# Mutating a minibinder against a DUF4157 domain-containing protein

The starting design is a helical, 68-residue minibinder: MKRLSAAERRRLERAAREVYPLQPGFERRLREGRATERQRRASEELAEAYLETGDALFFQRLYERARR

It sits against a DUF4157 domain-containing protein from Verrucomicrobiota: MSLEALLPILLPKAIAWGEEKAKDVIARGRELLPAELLIARRVGVQYPERIRLLLTKQIPFPEDPQLAEVARRLGLFFTEMNGLTLGYAIIVRQGCLSSRLLSHECRHVYQYEQAGGIANFLKEYLQSVVQFGYYNSPFEQDARAHEIEWIGP

The binder's third helix lays Ala47, Tyr50 and Leu51 against the target helix bearing Ala35. Its fourth helix brings Ala56 and Leu57 to the loop around target Leu97, and Gln60 and Tyr63 to target Arg30. All structures and binding changes here come from a model's assessment of predicted interfaces, not from measurement.

## Trial 1: Leu57Glu and Arg61Glu

In the binder's fourth helix, Leu57 touches target Gly95 and Leu97, while Arg61 has no lasting target contact. What happens when both become glutamate?

Predicted binding is improved, and this becomes the running best. Glu57 keeps both contacts and adds hydrogen bonds to the backbone of target Cys96 and Leu97. Bonding to this loop may help, though neither mutation can be credited alone.

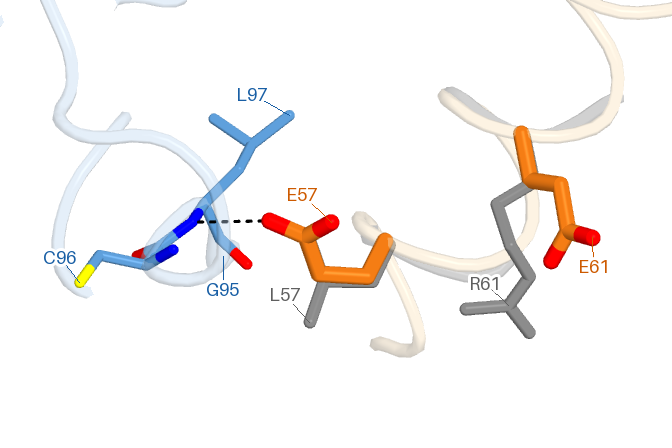
Leu57Glu and Arg61Glu with target Gly95, Cys96 and Leu97, showing old side chains in gray, new ones in orange and target residues in blue. Here and below, any dashes link polar atoms that lie close in one sampled model; only those that persist from model to model count as bonds in the text.

## Trial 2: Ala47Gly

Binder Ala47 rests against target Pro34 and Ala35. What does removing its methyl group do?

The predicted effect is strongly negative. Gly47 only grazes target Ala35, and binder Glu57 loses its packing against target Leu97. Glycine probably leaves a gap and loosens the third helix.

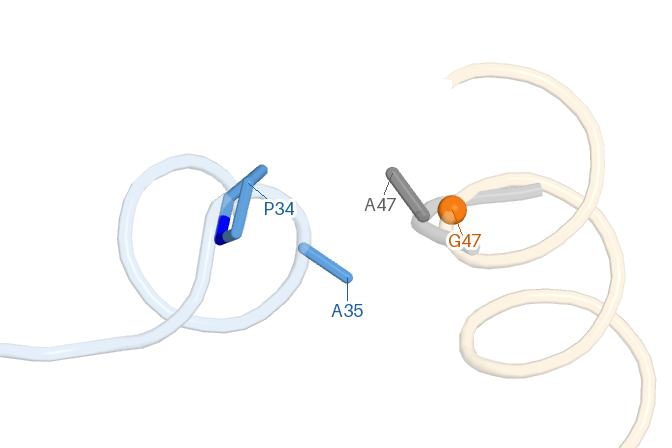
Ala47Gly beside target Pro34 and Ala35.

## Trial 3: Gln60Glu

Binder Gln60 hydrogen-bonds to target Arg30 and touches target Leu55. How does negatively charged glutamate fare?

Predicted binding is greatly reduced. Glu60 forms a salt bridge with target Arg30 and still touches Leu55, but binder Glu57 loses its hydrogen bonds to the target loop and its packing there against Leu97. The new charge pair apparently cannot compensate.

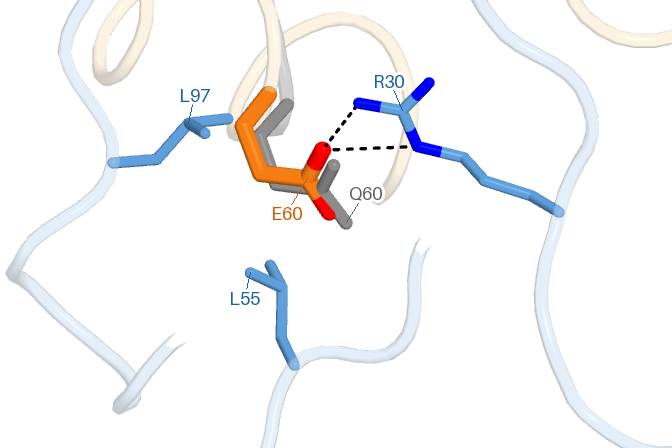
Gln60Glu with target Arg30, Leu55 and Leu97.

## Trial 4: Gln23Lys and Tyr50His

Binder loop residue Gln23 skims target residues Glu31 through Pro34. Binder Tyr50 lies against target Ala35 and Glu36, hydrogen-bonding to the latter. What do lysine and histidine do here?

The pair is computed to be highly unfavorable. The binder shifts, Lys23 finds no steady partner, and His50 keeps the packing without the hydrogen bond. Contacts with target Glu49 appear, while others with target Glu31 and Trp150 vanish. Histidine may be too short to make the bond, although either mutation could be responsible.

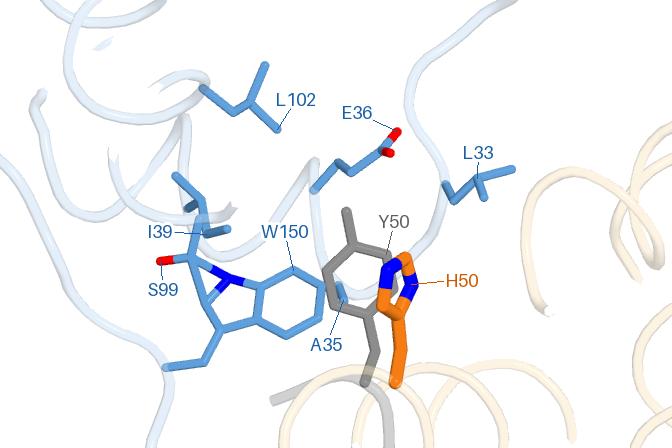
Tyr50His among target residues including Ala35, Glu36 and Trp150.

## Trial 5: Tyr20Trp and Phe59His

Tyr20, in the binder's first helix, leans on target Leu33, which Phe59 in its fourth only brushes. What follows from tryptophan and histidine in their places?

Predicted binding is sharply reduced. Both contacts persist and binder Tyr50 also reaches target Leu33, but binder Ala47 and Leu51 lose contacts with target Ala35, Ile39 and Ile151. Together the mutations seem to unseat the third helix.

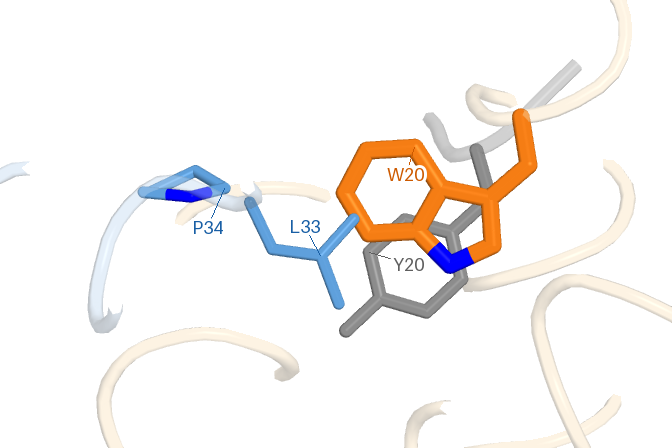
Tyr20Trp beside target Leu33 and Pro34.

## Trial 6: Ala56Tyr

Binder Ala56 sits against target Leu97 and Ser98. What does a large aromatic side chain do here?

Tyrosine is computed to be very unfavorable. The model cannot place the binder reliably, so the new contacts are unknown. The ring may lack room beside the target loop.

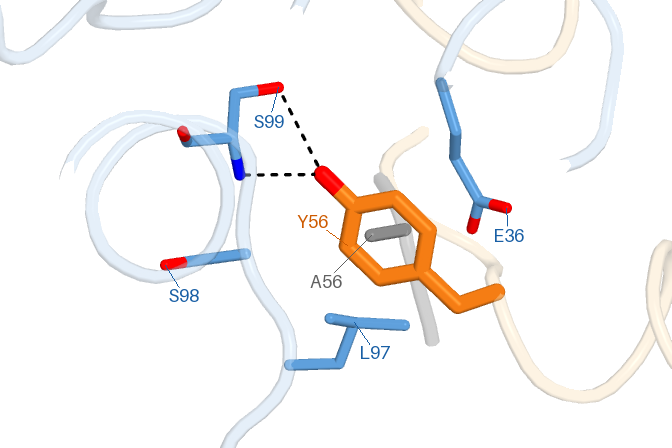
Ala56Tyr with target Glu36, Leu97, Ser98 and Ser99.

## Trial 7: Tyr63Glu

Binder Tyr63 lies against target Arg30 and Leu33. How does glutamate compare next to that arginine?

The predicted effect is large and negative, and the binder's position becomes uncertain. Glutamate could attract arginine, but probably cannot replace the ring's broad packing surface.

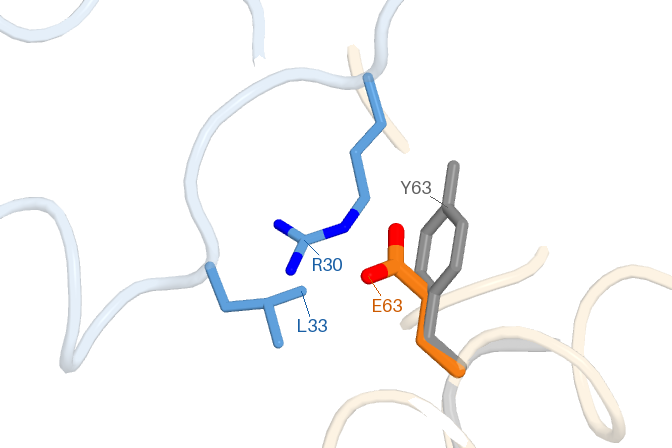
Tyr63Glu laid onto the earlier design's pose, with target Arg30 and Leu33.

## Trial 8: Phe26Tyr and Tyr50Phe

Phe26, in the binder's second helix, grazes target Glu31, while binder Tyr50 bonds to target Glu36. What if the first gains a hydroxyl and the second loses one?

Predicted binding is much reduced, with no dependable arrangement of the complex. Phenylalanine cannot make tyrosine's hydrogen bond, a plausible cause that this pair does not isolate.

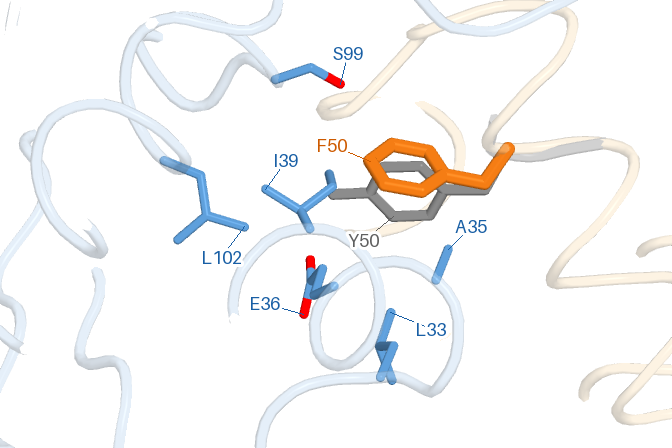
Tyr50Phe laid onto the earlier design's pose, with target residues including Ala35 and Glu36.

## Trial 9: Glu57Tyr

Binder Glu57 touches target Gly95 and Leu97 and bonds to that loop's backbone. How does tyrosine do instead?

Predicted binding is essentially unchanged, and the running best keeps Glu57. Tyr57 touches target Gly95 and bonds backbone to backbone with target Leu97, which binder Gln60 now also contacts. Holding the loop seems to matter more than carrying a charge.

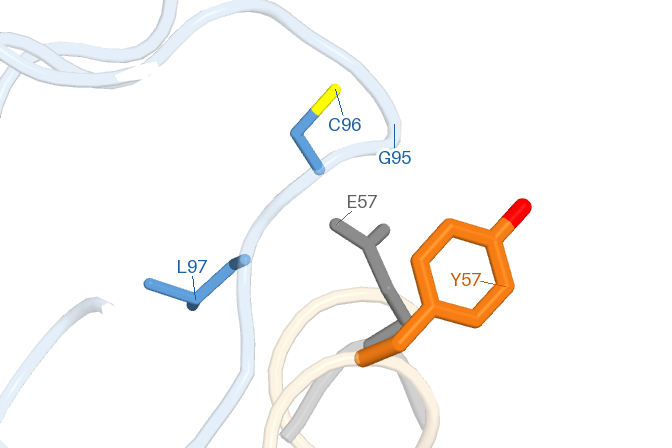
Glu57Tyr beside target Gly95, Cys96 and Leu97.

## Trial 10: Tyr50Phe

Binder Tyr50 contacts target Ala35 and hydrogen-bonds to target Glu36. What happens when losing its hydroxyl is the only change?

The mutation is computed to be strongly unfavorable, and the model settles on no trustworthy placement. Because the ring remains, the missing hydrogen bond is the likely cause.

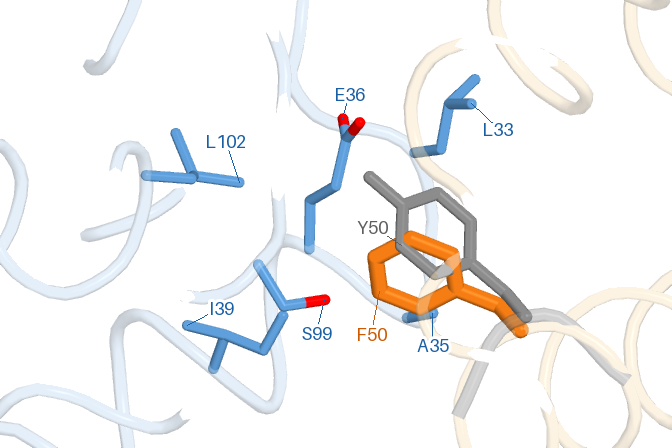
Tyr50Phe overlaid on the earlier design's pose, with target residues including Ala35, Glu36 and Ser99.

## Trial 11: Thr53Met

Thr53, ending the binder's third helix, lightly touches target Trp150. What does the longer, nonpolar methionine do?

Its predicted effect is strongly negative. Met53 makes no stable target contact, and binder Met1, Leu51 and Glu57 lose interactions with target Trp150, Ile151 and Leu97, respectively. The change may disturb how this helix end sits.

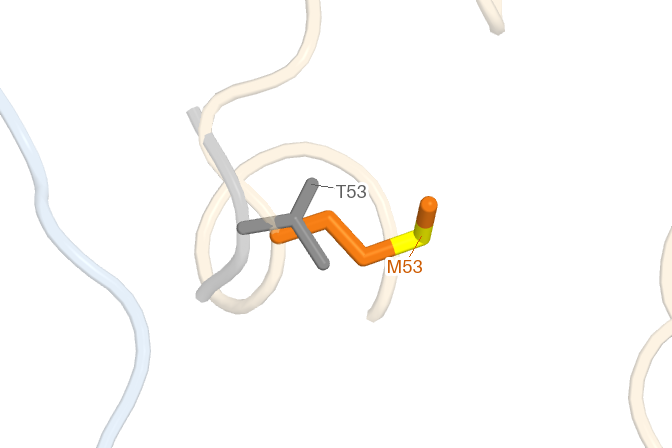
Close-up of Thr53Met, with no target residue near enough to draw.

## Trial 12: Glu37Pro

Binder Glu37, early in the third helix, has no steady contact with the target. What does proline do there?

The predicted effect is positive, and Pro37 joins Glu57 and Glu61 in the running best. Proline also stays clear of the target, but binder Leu51 gains packing against target Leu38, and binder Gln60 against target Leu97. Proline may steady the start of the helix, an indirect effect the contacts cannot establish.

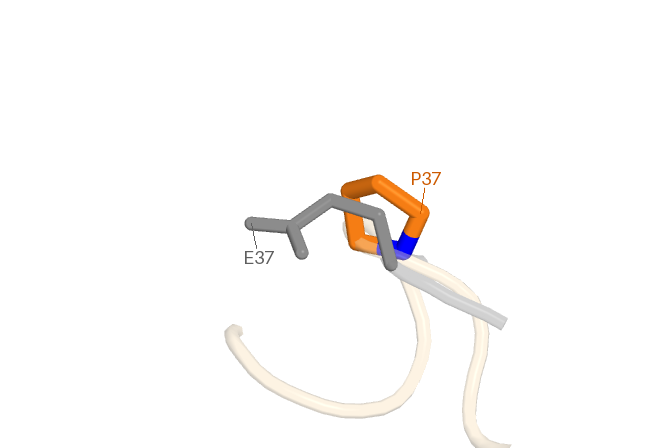
Close-up of Glu37Pro, with no target residue near enough to draw.

## Trial 13: Tyr50His and Gly54Tyr

Binder Tyr50 bonds to target Glu36, and the backbone of binder loop residue Gly54 bonds to target Ser99. How do histidine and tyrosine fare in their places?

Predicted binding is greatly reduced, and the complex has no reliable geometry. Losing the Tyr50 hydroxyl, straining a turn suited to glycine, or both could explain it.

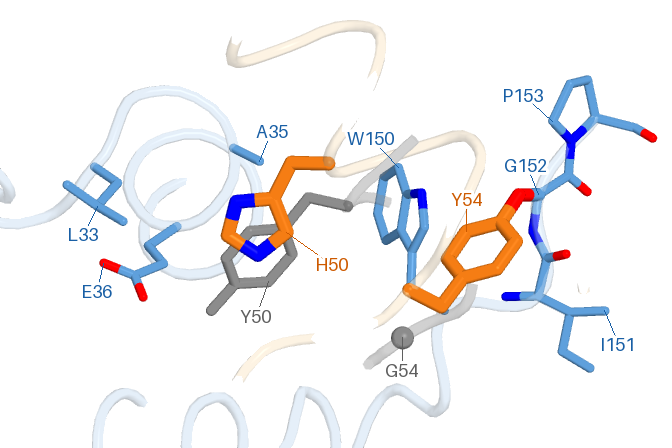
Tyr50His and Gly54Tyr with target residues including Glu36, Trp150 and Ile151.

## Trial 14: Ala56Leu and Tyr63Phe

Binder Ala56 meets target Leu97 and Ser98, and binder Tyr63 meets target Arg30 and Leu33. What comes of making both more hydrophobic?

The combination is computed to be highly unfavorable, leaving the binder's placement in doubt. Crowding at binder position 56 would agree with Ala56Tyr, but Tyr63Phe may contribute.

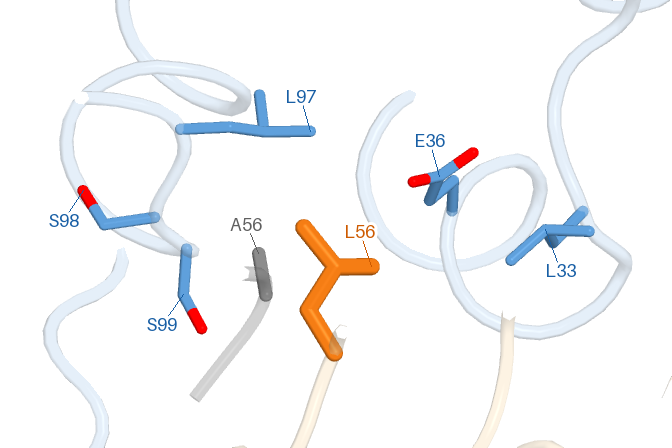
Ala56Leu among target residues including Leu97, Ser98 and Ser99.

## Trial 15: Arg29Leu and Gln60Glu

Arg29, in the binder's second helix, has no regular target partner, while binder Gln60 bonds to target Arg30 and touches target Leu55 and Leu97. What if they become leucine and glutamate?

The predicted effect is heavily negative, and no credible pose emerges. Gln60Glu alone was unfavorable earlier, making it the likelier cause, though Arg29Leu is untested separately.

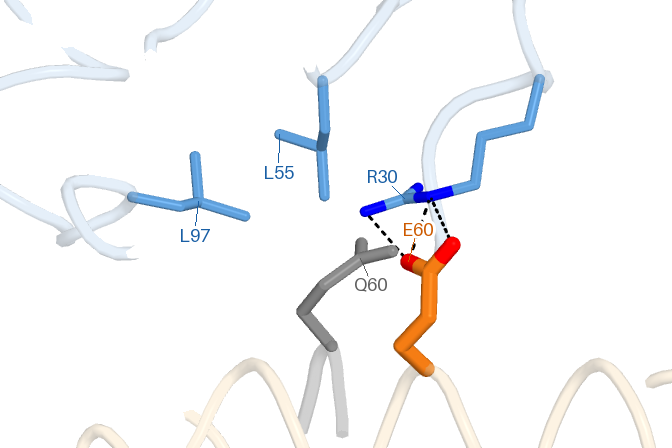
Gln60Glu beside target Arg30, Leu55 and Leu97.

## Trial 16: Ser43Lys

Ser43, in the binder's third helix, just reaches target Pro34. What does lysine's extra length bring?

Predicted binding is sharply reduced. Lys43 rests against target Pro34, but binder Leu51 loses target Leu38, and binder Glu52 and Gly54 lose backbone hydrogen bonds to target Ile151 and Ser99, respectively. The added bulk may tilt the helix.

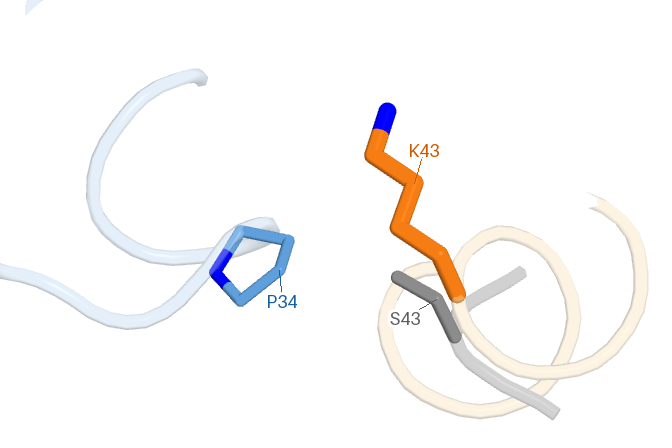
Ser43Lys beside target Pro34.

## Trial 17: Ala56Val

Binder Ala56 contacts target Leu97 and Ser98. How does a modest enlargement to valine fare?

Valine is computed to be very unfavorable, and the binder cannot be positioned with confidence. With the tyrosine and leucine trials, this suggests a tight space, and valine also suits helices less well than alanine.

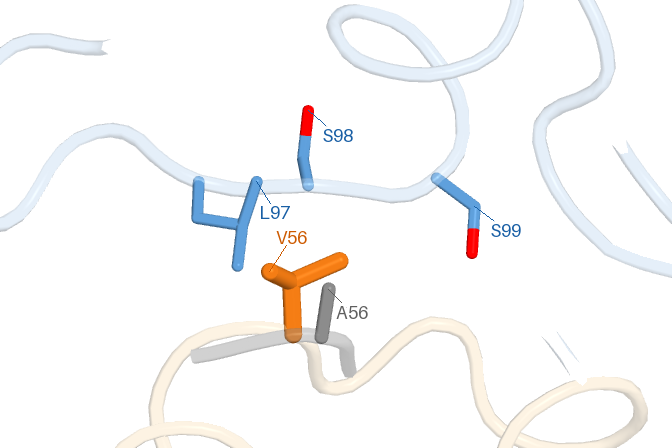
Ala56Val laid onto the earlier design's pose, with target Leu97, Ser98 and Ser99.

## What this target wants from a binder

The overall best carries Glu37Pro, Leu57Glu and Arg61Glu, and its predicted binding is greatly improved over the start, with a confidently modelled interface: MKRLSAAERRRLERAAREVYPLQPGFERRLREGRATPRQRRASEELAEAYLETGDAEFFQELYERARR

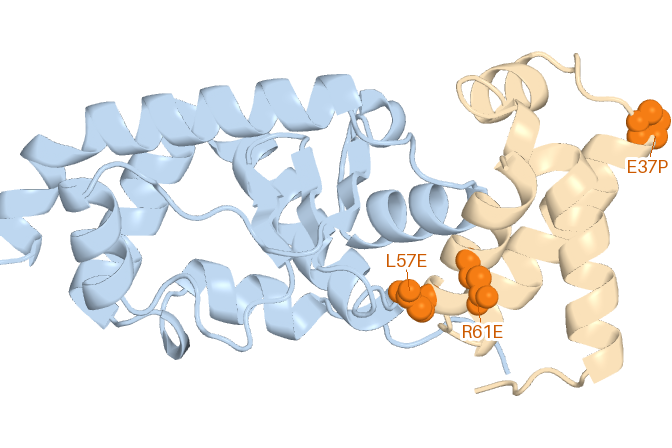
The final complex, with the target in pale blue, the binder in pale orange and side chains that differ from the start as orange spheres.

On the binder's third helix, the predictions favor alanine at 47 against target Ala35 and tyrosine at 50 bonding to target Glu36. Binder Leu51, never mutated, supplies nonpolar contact with target Ala35, Leu38, Ile39 and Ile151. Away from the interface, they favor proline at binder position 37.

On the fourth helix, they favor small alanine at 56, glutamate or tyrosine at 57 holding the backbone of target Leu97, neutral glutamine at 60 beside target Arg30, and tyrosine at 63 over target Arg30 and Leu33.

They disfavor extra bulk at binder positions 43, 53 and 56, glycine at 47, loss of the hydroxyl at 50, and glutamate at 60 or 63. In these models, a new local contact can come at the cost of others, so each mutation is best judged across the whole interface.